# Side-chain replacements in a minibinder for ribosomal protein bL9

The starting design was a 94-residue minibinder that laid its third and fourth helices against its target, the large ribosomal subunit protein bL9 from Bacillota.

Target sequence: MKVILQQEVKKLGKKGDIIEVSEGYARNYLLVQKLAIPATAINVNTASQKKASEERKAQQAIDEANLLAAQMSKVEVTIPVKIGEGGKLFGSVTSKDIAEALVSQHKVDLDKRKIDLKDGIKGIGTHTVSIKLHPEISAKIQVHIVPKQ

Starting binder sequence: SEEEEEEEEEEEEAADGGDEAMQRLYRIYRRYMRRLRRRNVRRIARKIFRSFRRYLRKASSERQKQVVFRVFRKFMRQALRAYEEEEAEEEEEQ

This is the structural model for those sequences.
């Protein structure tokens, strides 16, 4: 009996796989537990169309992220900050500050959570900051921290 | 000014000599530029357009060209949104 897995099942396959199993195993376990559905012509066609749509969307997201990364690599932001004695900042430059500078200086609306900055920037100068656009695709931008006059 | 007029003429001439994809990119650009009246925002939009002409020339498939159009529209919509926010702020202050 052929079934379409509705989730990953160890030693059988991943969500969406069409596998051949014994009729008893399908009826008494996989179908009852809702781990699979029967591989009818309608269910196979529906699953194939859904899988193709999901793959097309995933590839689209990758392609868009690559182009965004290429465009973002040309972006630099300048953030004027107040400094104390000895050239130290009164605090740090955060992902929020960088996101706001991107909007004001380049009209780029970027979610601050995509800015890979664990600890704020605490020094004057040029810093390279990574922006996660996709799980496998990041852009690097230059952030210039300058003294406020 | 004269510099902006020269750049617009160059953009129009390049689009006239380009293939269908380049003409489409120019039409999208012109649609947004008609609505952008601030000089700083128009300057940003023009830089984006020049970059995306290069990306479009490098695109080798129709799928890649469609990605160029989608991402370009995203940047142009962001520029328009920023322009509209600046206009709204000025009206409230007056």
């Amino acid at each position: 009996m052929k079934v379409i897995l509705q989730q990953e099942v160890k030693k059988l396959g991943k969500k969406g796989d069409i596998i051949e199993v014994s009729e008893g195993y399908a009826r008494n376990y996989l179908l009852v537990q809702k781990l699979a559905i029967p591989a009818t012509a309608i269910n196979v066609n529906t699953a194939s169309q859904k899988k193709a749509s999901e793959e097309r969307k995933a590839q689209q997201a990758i392609d868009e992220a690559n182009l965004l990364a290429a465009q973002m690599s040309k972006v630099e932001v300048t953030i004027p900050v107040k400094i104390g004695e000895g050239g130290k900042l009164f605090g740090s430059v955060t992902s929020k500050d960088i996101a706001e500078a991107l909007v004001s200086q380049h009209k780029v609306d970027l979610d601050k959570r995509k800015i890979d900055l664990k600890d704020g920037i605490k020094g004057i100068g040029t810093h390279t900051v990574s922006i996660k656009l996709h799980p496998e695709i990041s852009a690097k931008i230059q952030v210039h921290i300058v003294p406020k006059q | 000014s004269e510099e902006e007029e020269e750049e617009e003429e160059e953009e129009e001439e390049a689009a006239d000599g380009g293939d269908e994809a380049m003409q489409r990119l120019y039409r999208i650009y012109r649609r947004y530029m008609r609505r952008l009246r601030r000089r700083n925002v128009r300057r940003i939009a023009r830089k984006i357009f020049r970059s995306f002409r290069r990306y479009l020339r490098k695109a080798s498939s129709e799928r890649q060209k469609q990605v160029v159009f989608r991402v370009f529209r995203k940047f142009m919509r962001q520029a328009l949104r920023a322009y509209e926010e600046e206009e709204a702020e000025e009206e409230e202050e007056q």

At the centre, the binder's Phe52, Tyr55, Val68, Val71 and Phe75 covered a helical patch formed by the target's Leu67, Leu68, Ala70 and Gln71. To one side, binder arginines paired with the target's Asp63 and Glu64. To the other, both binder helices reached the target loop bearing Lys107 and Asp109.

All structures and outcomes here were computed, and none was confirmed by experiment. In each round, a script made replacements in the baseline, meaning the best design up to that point.

## Round 1: V67H and V68I

The binder's Val67 rested on the target's Asp63 and Glu64, and its Val68 on Leu67. The variant ranked far worse, with no reliable placement on the target. Both replacements added bulk, which may have crowded the helices.

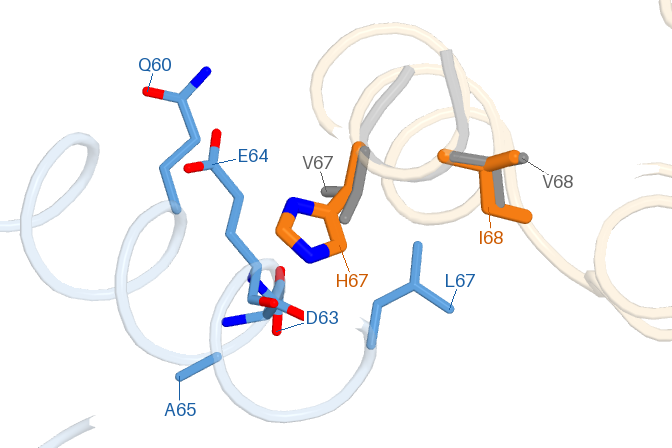
V67H and V68I near target Asp63, Glu64 and Leu67, overlaid on the baseline pose, with old side chains gray, new ones orange and target residues blue. Each close-up shows one of several predicted models, with close polar atoms joined by dashes; only those that persist from model to model count as bonds in the text.

## Round 2: I48F and Q78R

Ile48 of the binder grazed the target's Gln71, while Gln78 lay against Asp109 and hydrogen-bonded to its backbone. This pair underperformed badly in silico, leaving the binding mode uncertain. Arginine might seem a natural partner for aspartate, but a backbone hydrogen bond depends on reach and angle, which the longer side chain may have missed.

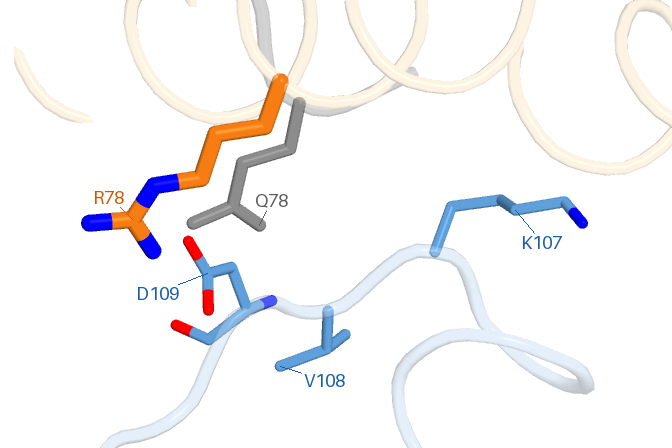
Q78R overlaid on the baseline pose, beside target Lys107, Val108 and Asp109.

## Round 3: R54M and E86N

The binder's Arg54 sat near a like charge, target Lys74, and its Glu86 formed a salt bridge with Lys107. Binding was predicted to be much weaker, and no dependable complex emerged. Losing the salt bridge may have cost more than removing the repulsion saved.

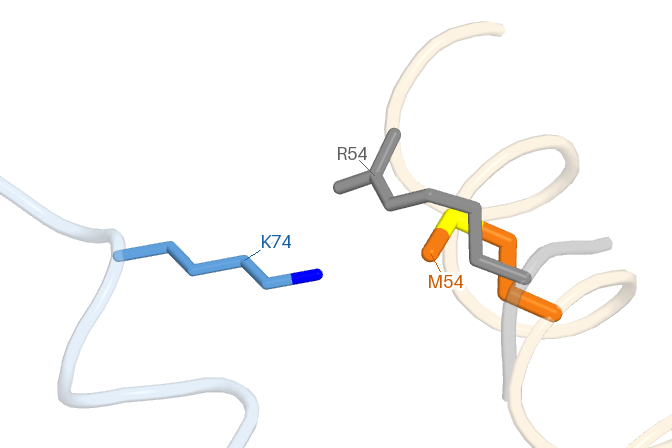
R54M beside target Lys74.

## Round 4: R38N, F69L and Q78R

Neither Arg38 nor Phe69 of the binder touched the target consistently, whereas Gln78 held the backbone of target Asp109. The design ranked far worse and found no convincing orientation. Suspicion again fell on Q78R, although the other replacements could have disturbed the binder's fold.

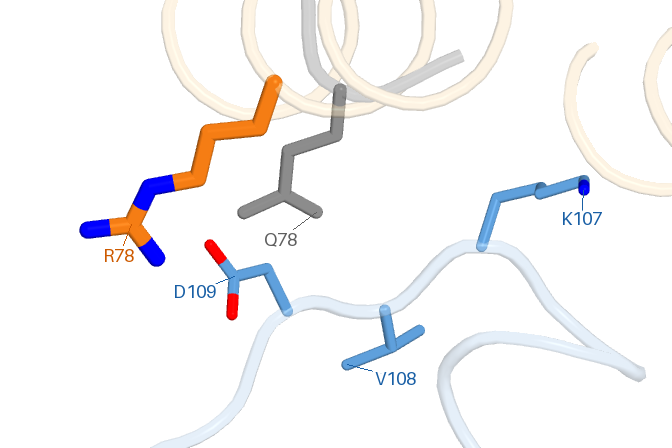
Q78R with target Lys107, Val108 and Asp109.

## Round 5: F52P and K74L

The binder's Phe52 covered target Leu67 and Gln71, and its Lys74 only brushed Leu68. The variant fell far below the baseline in silico, with its position unresolved. Proline lacks the backbone NH that a helix needs, so F52P plausibly distorted helix 3 as well as removing an aromatic contact.

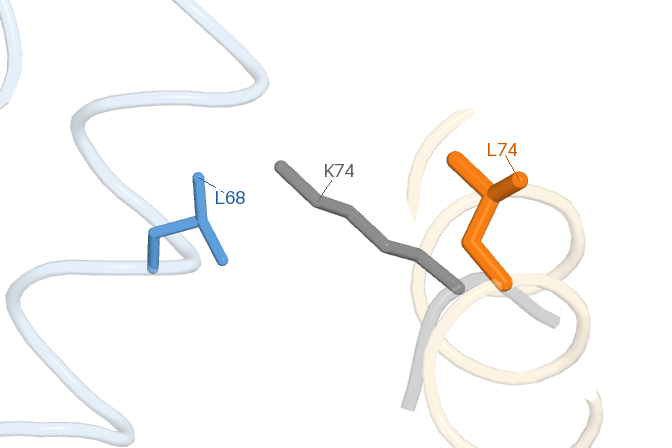
K74L overlaid on the baseline pose, near target Leu68.

## Round 6: L36M, S51T, F75M and Q78R

In the binder, Leu36 had no stable target contact, Ser51 hydrogen-bonded to target Lys74, Phe75 lay on Leu68 and Gln71, and Gln78 engaged Asp109. The combination was predicted to bind far more weakly and could not be placed reliably. With three interface residues altered, no single cause could be identified.

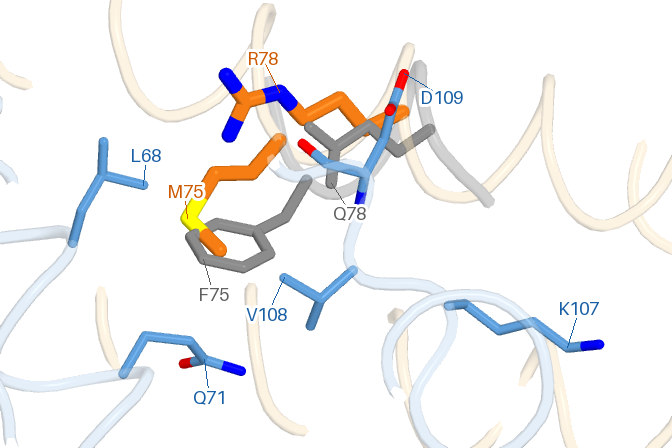
F75M and Q78R facing target Leu68, Gln71, Lys107 and Asp109.

## Round 7: I44L and R63E

The binder's Ile44 leaned on target His106 and Lys107, and its Arg63 formed a salt bridge with Asp63. The variant ranked worse. Leu44 kept the same partners, but the new Glu63 lay against target Arg56, and binder Phe52 lost touch with Leu67. Reversing the charge opposite an aspartate was the likelier source of the decline.

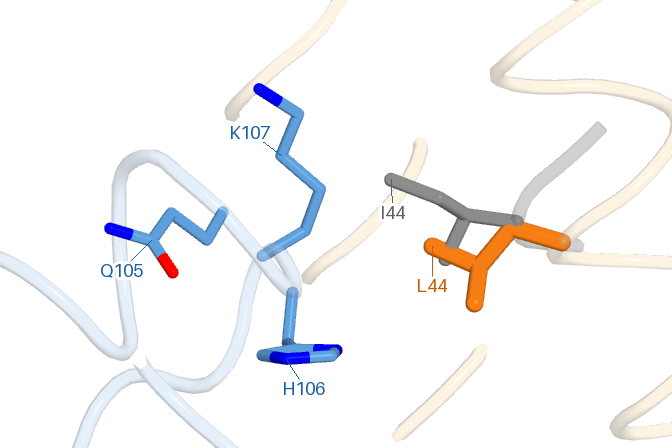
I44L beside target Gln105, His106 and Lys107.

## Round 8: V41N and E86Y

Both binder residues met the target's Lys107, Val41 through nonpolar contact and Glu86 through charge. The result was a steep drop in predicted binding, without a trustworthy pose. The lysine had probably lost support for both its hydrocarbon stem and its charged tip. The starting design remained the baseline.

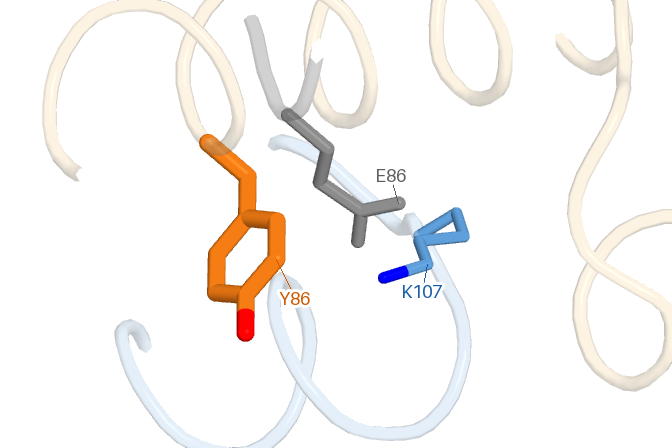
E86Y near target Lys107.

## Round 9: V41T, I44V, Y55F and R81K

The binder's Val41 touched target Lys107, Ile44 touched His106 and Lys107, and Arg81 skimmed Asp109. Its Tyr55 covered Leu67, Ala70 and Gln71, also hydrogen-bonding to that glutamine. This design outperformed the baseline in silico and replaced it.

Thr41, Val44 and Phe55 kept their predecessors' packing partners. The tyrosine's hydrogen bond disappeared, but binder Ser51 gained one to target Gln71, and Lys81 formed a salt bridge with Asp109. These polar contacts may explain the gain, though no replacement was tested alone.

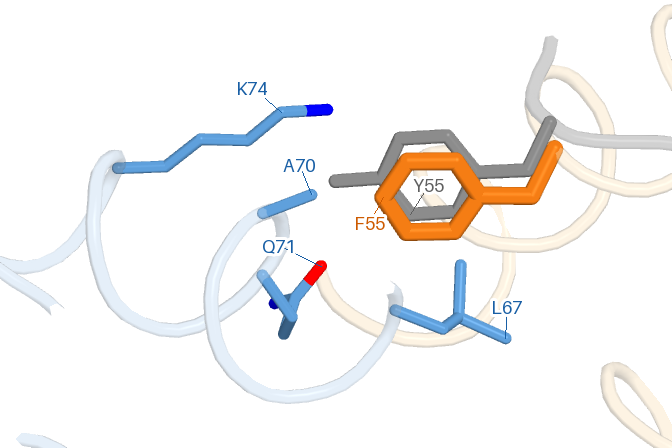
Y55F against target Leu67, Ala70, Gln71 and Lys74.

## Round 10: V68G and Q78H

Val68 of the binder sat on the target's Leu67, and Gln78 bonded to the Asp109 backbone. The pair ranked far worse and gave no settled binding mode. Glycine removes packing and loosens helices, while histidine may have been unable to reproduce glutamine's hydrogen bond.

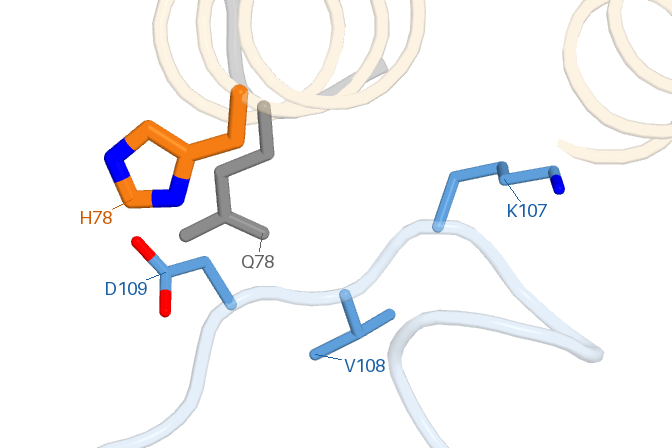
Q78H overlaid on the baseline pose, near target Lys107, Val108 and Asp109.

## Round 11: T41A, V67P, F75L and A82K

The binder's Thr41 and Ala82 flanked target Lys107. Its Val67 met Asp63, Glu64 and Leu67, while Phe75 spanned Leu68, Gln71, Met72 and Val108. Much weaker binding was predicted, with no credible pose. Possible causes included a proline within helix 4, a smaller central side chain and a new positive charge beside the target's lysine.

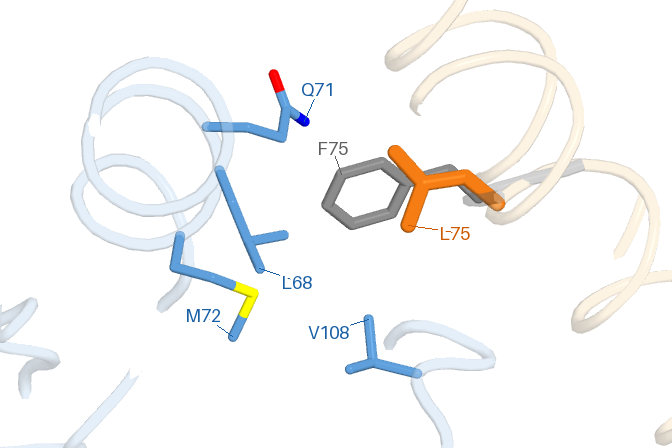
F75L overlaid on the baseline pose, among target Leu68, Gln71, Met72 and Val108.

## Round 12: T41W, R54E, R70E and V71H

On the binder, Thr41 touched target Lys107, Arg54 lay near Lys74, Arg70 paired with Glu64, and Val71 rested on Glu64 and Leu67. The variant underperformed by a wide margin in silico, and its placement was uncertain. R70E set acid against acid and V71H put a polar ring into the hydrophobic centre, either of which could have masked a benefit from R54E.

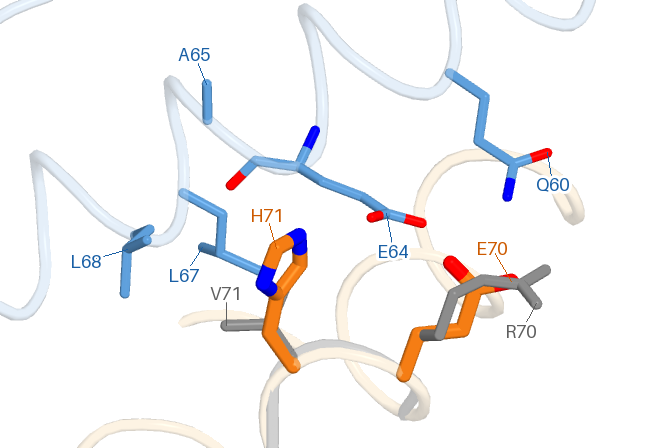
V71H and R70E overlaid on the baseline pose, near target Glu64, Leu67 and Leu68.

## Round 13: V68M and E86F

The binder's Val68 contacted target Leu67, and its Glu86 paired with Lys107. The design ranked far worse, lacking a well-defined complex. Each position had now appeared in three unsuccessful variants, suggesting a close fit around the valine and a useful charge on the glutamate, although neither was isolated.

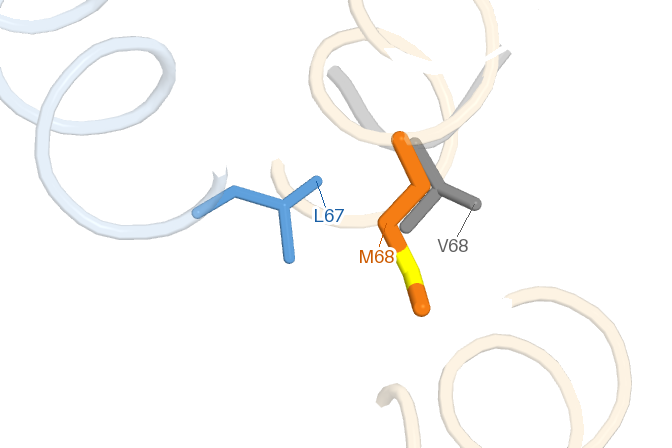
V68M overlaid on the baseline pose, beside target Leu67.

## Round 14: T41R, I48M and F55Y

Binder Thr41 lay against target Lys107, Ile48 just reached Gln71, and Phe55 covered Leu67, Ala70 and Gln71. This set was predicted to bind much more weakly and had no reliable pose. Since tyrosine had been compatible with the starting interface, repulsion between the new Arg41 and the target's Lys107 seemed a likelier explanation.

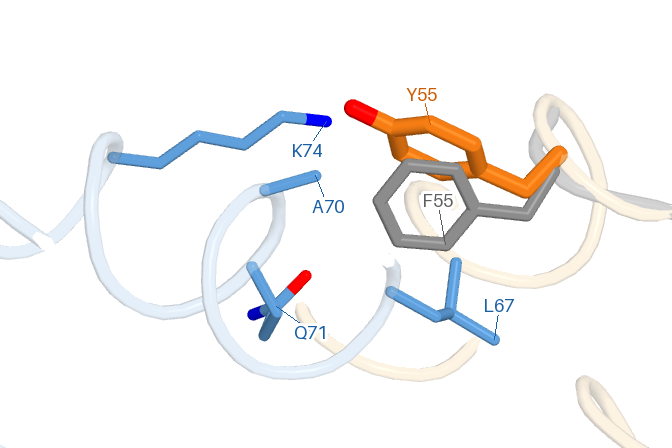
F55Y overlaid on the baseline pose, facing target Leu67, Ala70, Gln71 and Lys74.

## Round 15: L36I and V67A

The binder's Leu36, in a loop, had no lasting target contact, while Val67 pressed on target Asp63, Glu64 and Leu67. The variant ranked better and became the baseline.

Ile36 also stayed clear of the target, and Ala67 only grazed Asp63 and Leu67. Binder Arg70 gained contact with target Gln60, but Phe52 lost Leu67 and Phe75 lost Met72. These contacts did not readily explain the improvement. Alanine's small size and preference for helices may have helped, which would fit the poor results with histidine and proline.

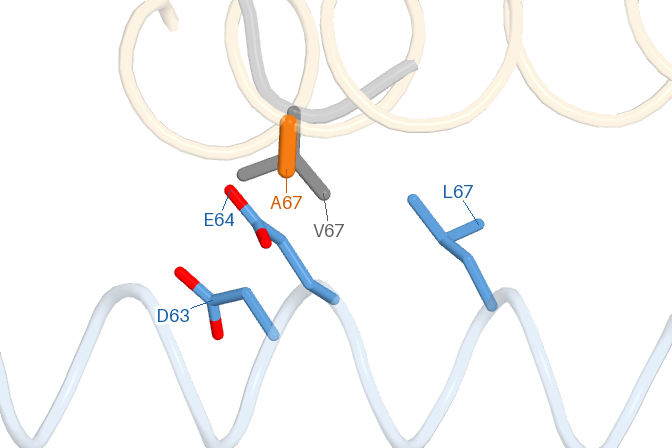
V67A beside target Asp63, Glu64 and Leu67.

## Round 16: S51T and R70N

The binder's Ser51 hydrogen-bonded to target Gln71 and Lys74, and its Arg70 lay along Gln60. Predicted binding weakened sharply, and the orientation became unclear. Threonine's extra methyl group may have misaligned the hydroxyl, while asparagine lacked arginine's reach and charge.

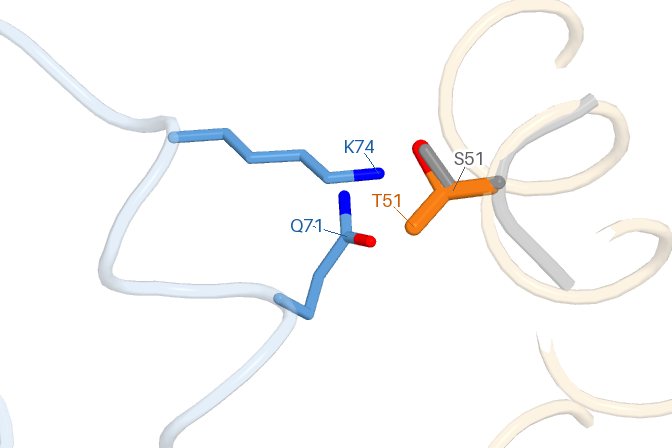
S51T overlaid on the baseline pose, near target Gln71 and Lys74.

## Round 17: N40E, R54D and K74W

Binder Asn40 brushed target Ser104 and Lys107, and Arg54 still sat near the target's Lys74. The binder's own Lys74 by now formed a salt bridge with Glu64. The new design was predicted to bind more tightly and was carried forward.

Glu40 lay against target Lys107 and formed a salt bridge with it. Asp54 made no stable contact, but the like-charge pairing was gone. Trp74 gave up the lysine's salt bridge and spread over target Leu68, Val108 and Leu110, while Phe75 regained Met72. Better charge matching and more buried hydrophobic surface could both have contributed.

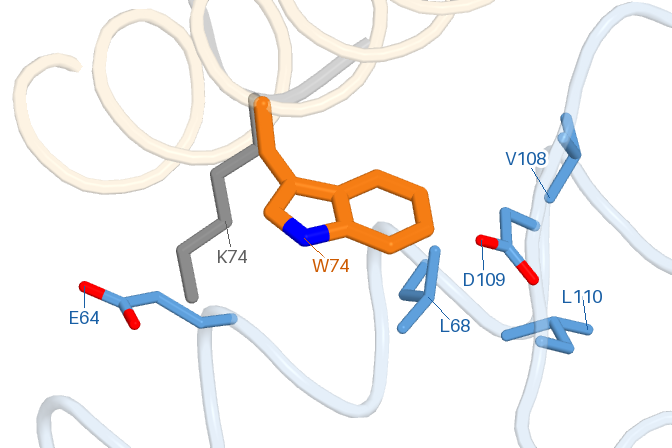
K74W among target Glu64, Leu68, Val108, Asp109 and Leu110.

## Round 18: E40Q, F55A and R70E

The binder's Glu40 and Arg70 formed salt bridges with target Lys107 and Glu64, respectively, and Phe55 covered Leu67, Ala70 and Gln71. The variant ranked far worse, with no dependable pose. Neutralizing one charge, reversing another and removing a ring probably weakened the interface along its length.

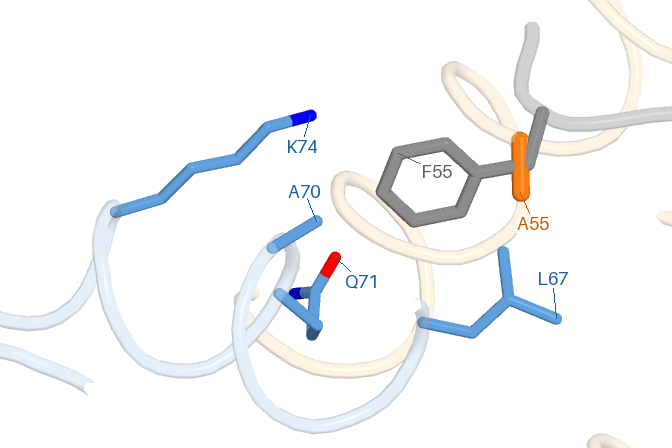
F55A overlaid on the baseline pose, opposite target Leu67, Ala70, Gln71 and Lys74.

## The resulting design

The best design came from round 17 and carried L36I, N40E, V41T, I44V, R54D, Y55F, V67A, K74W and R81K. It ranked far better than the start, with a confidently predicted interface.

Final binder sequence: SEEEEEEEEEEEEAADGGDEAMQRLYRIYRRYMRRIRRRETRRVARKIFRSFRDFLRKASSERQKQAVFRVFRWFMRQALKAYEEEEAEEEEEQ

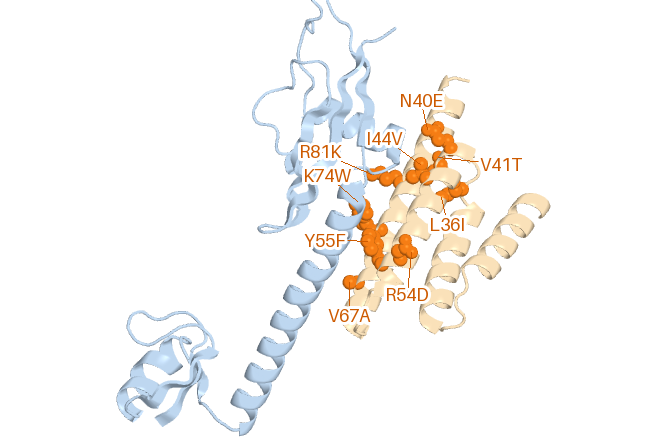
The final complex, with the target pale blue, the binder pale orange and side chains that differed from the start as orange spheres.

## What the target wanted from a binder

The predictions favored a hydrophobic centre. Binder Phe52, Phe55 and Phe75, with compact valines at 68 and 71, covered the target's helix from Leu67 to Met72. Trp74 extended that cover to target Val108 and Leu110, while smaller side chains suited binder positions 44 and 67.

Around this centre, the predictions favored complementary charges: binder Arg63, Arg70 and Lys81 opposite target Asp63, Glu64 and Asp109, and binder Glu40 and Glu86 opposite Lys107. Binder Ser51 supplied hydrogen bonds to target Gln71 and Lys74, and Gln78 to the Asp109 backbone.

They disfavored proline or glycine in the contacting helices, shrinking the central aromatics, replacing binder Gln78 or Glu86, and placing acids near target Asp63 and Glu64 or bases near Lys107. Because every round combined replacements, each preference remained an inference from groups of changes.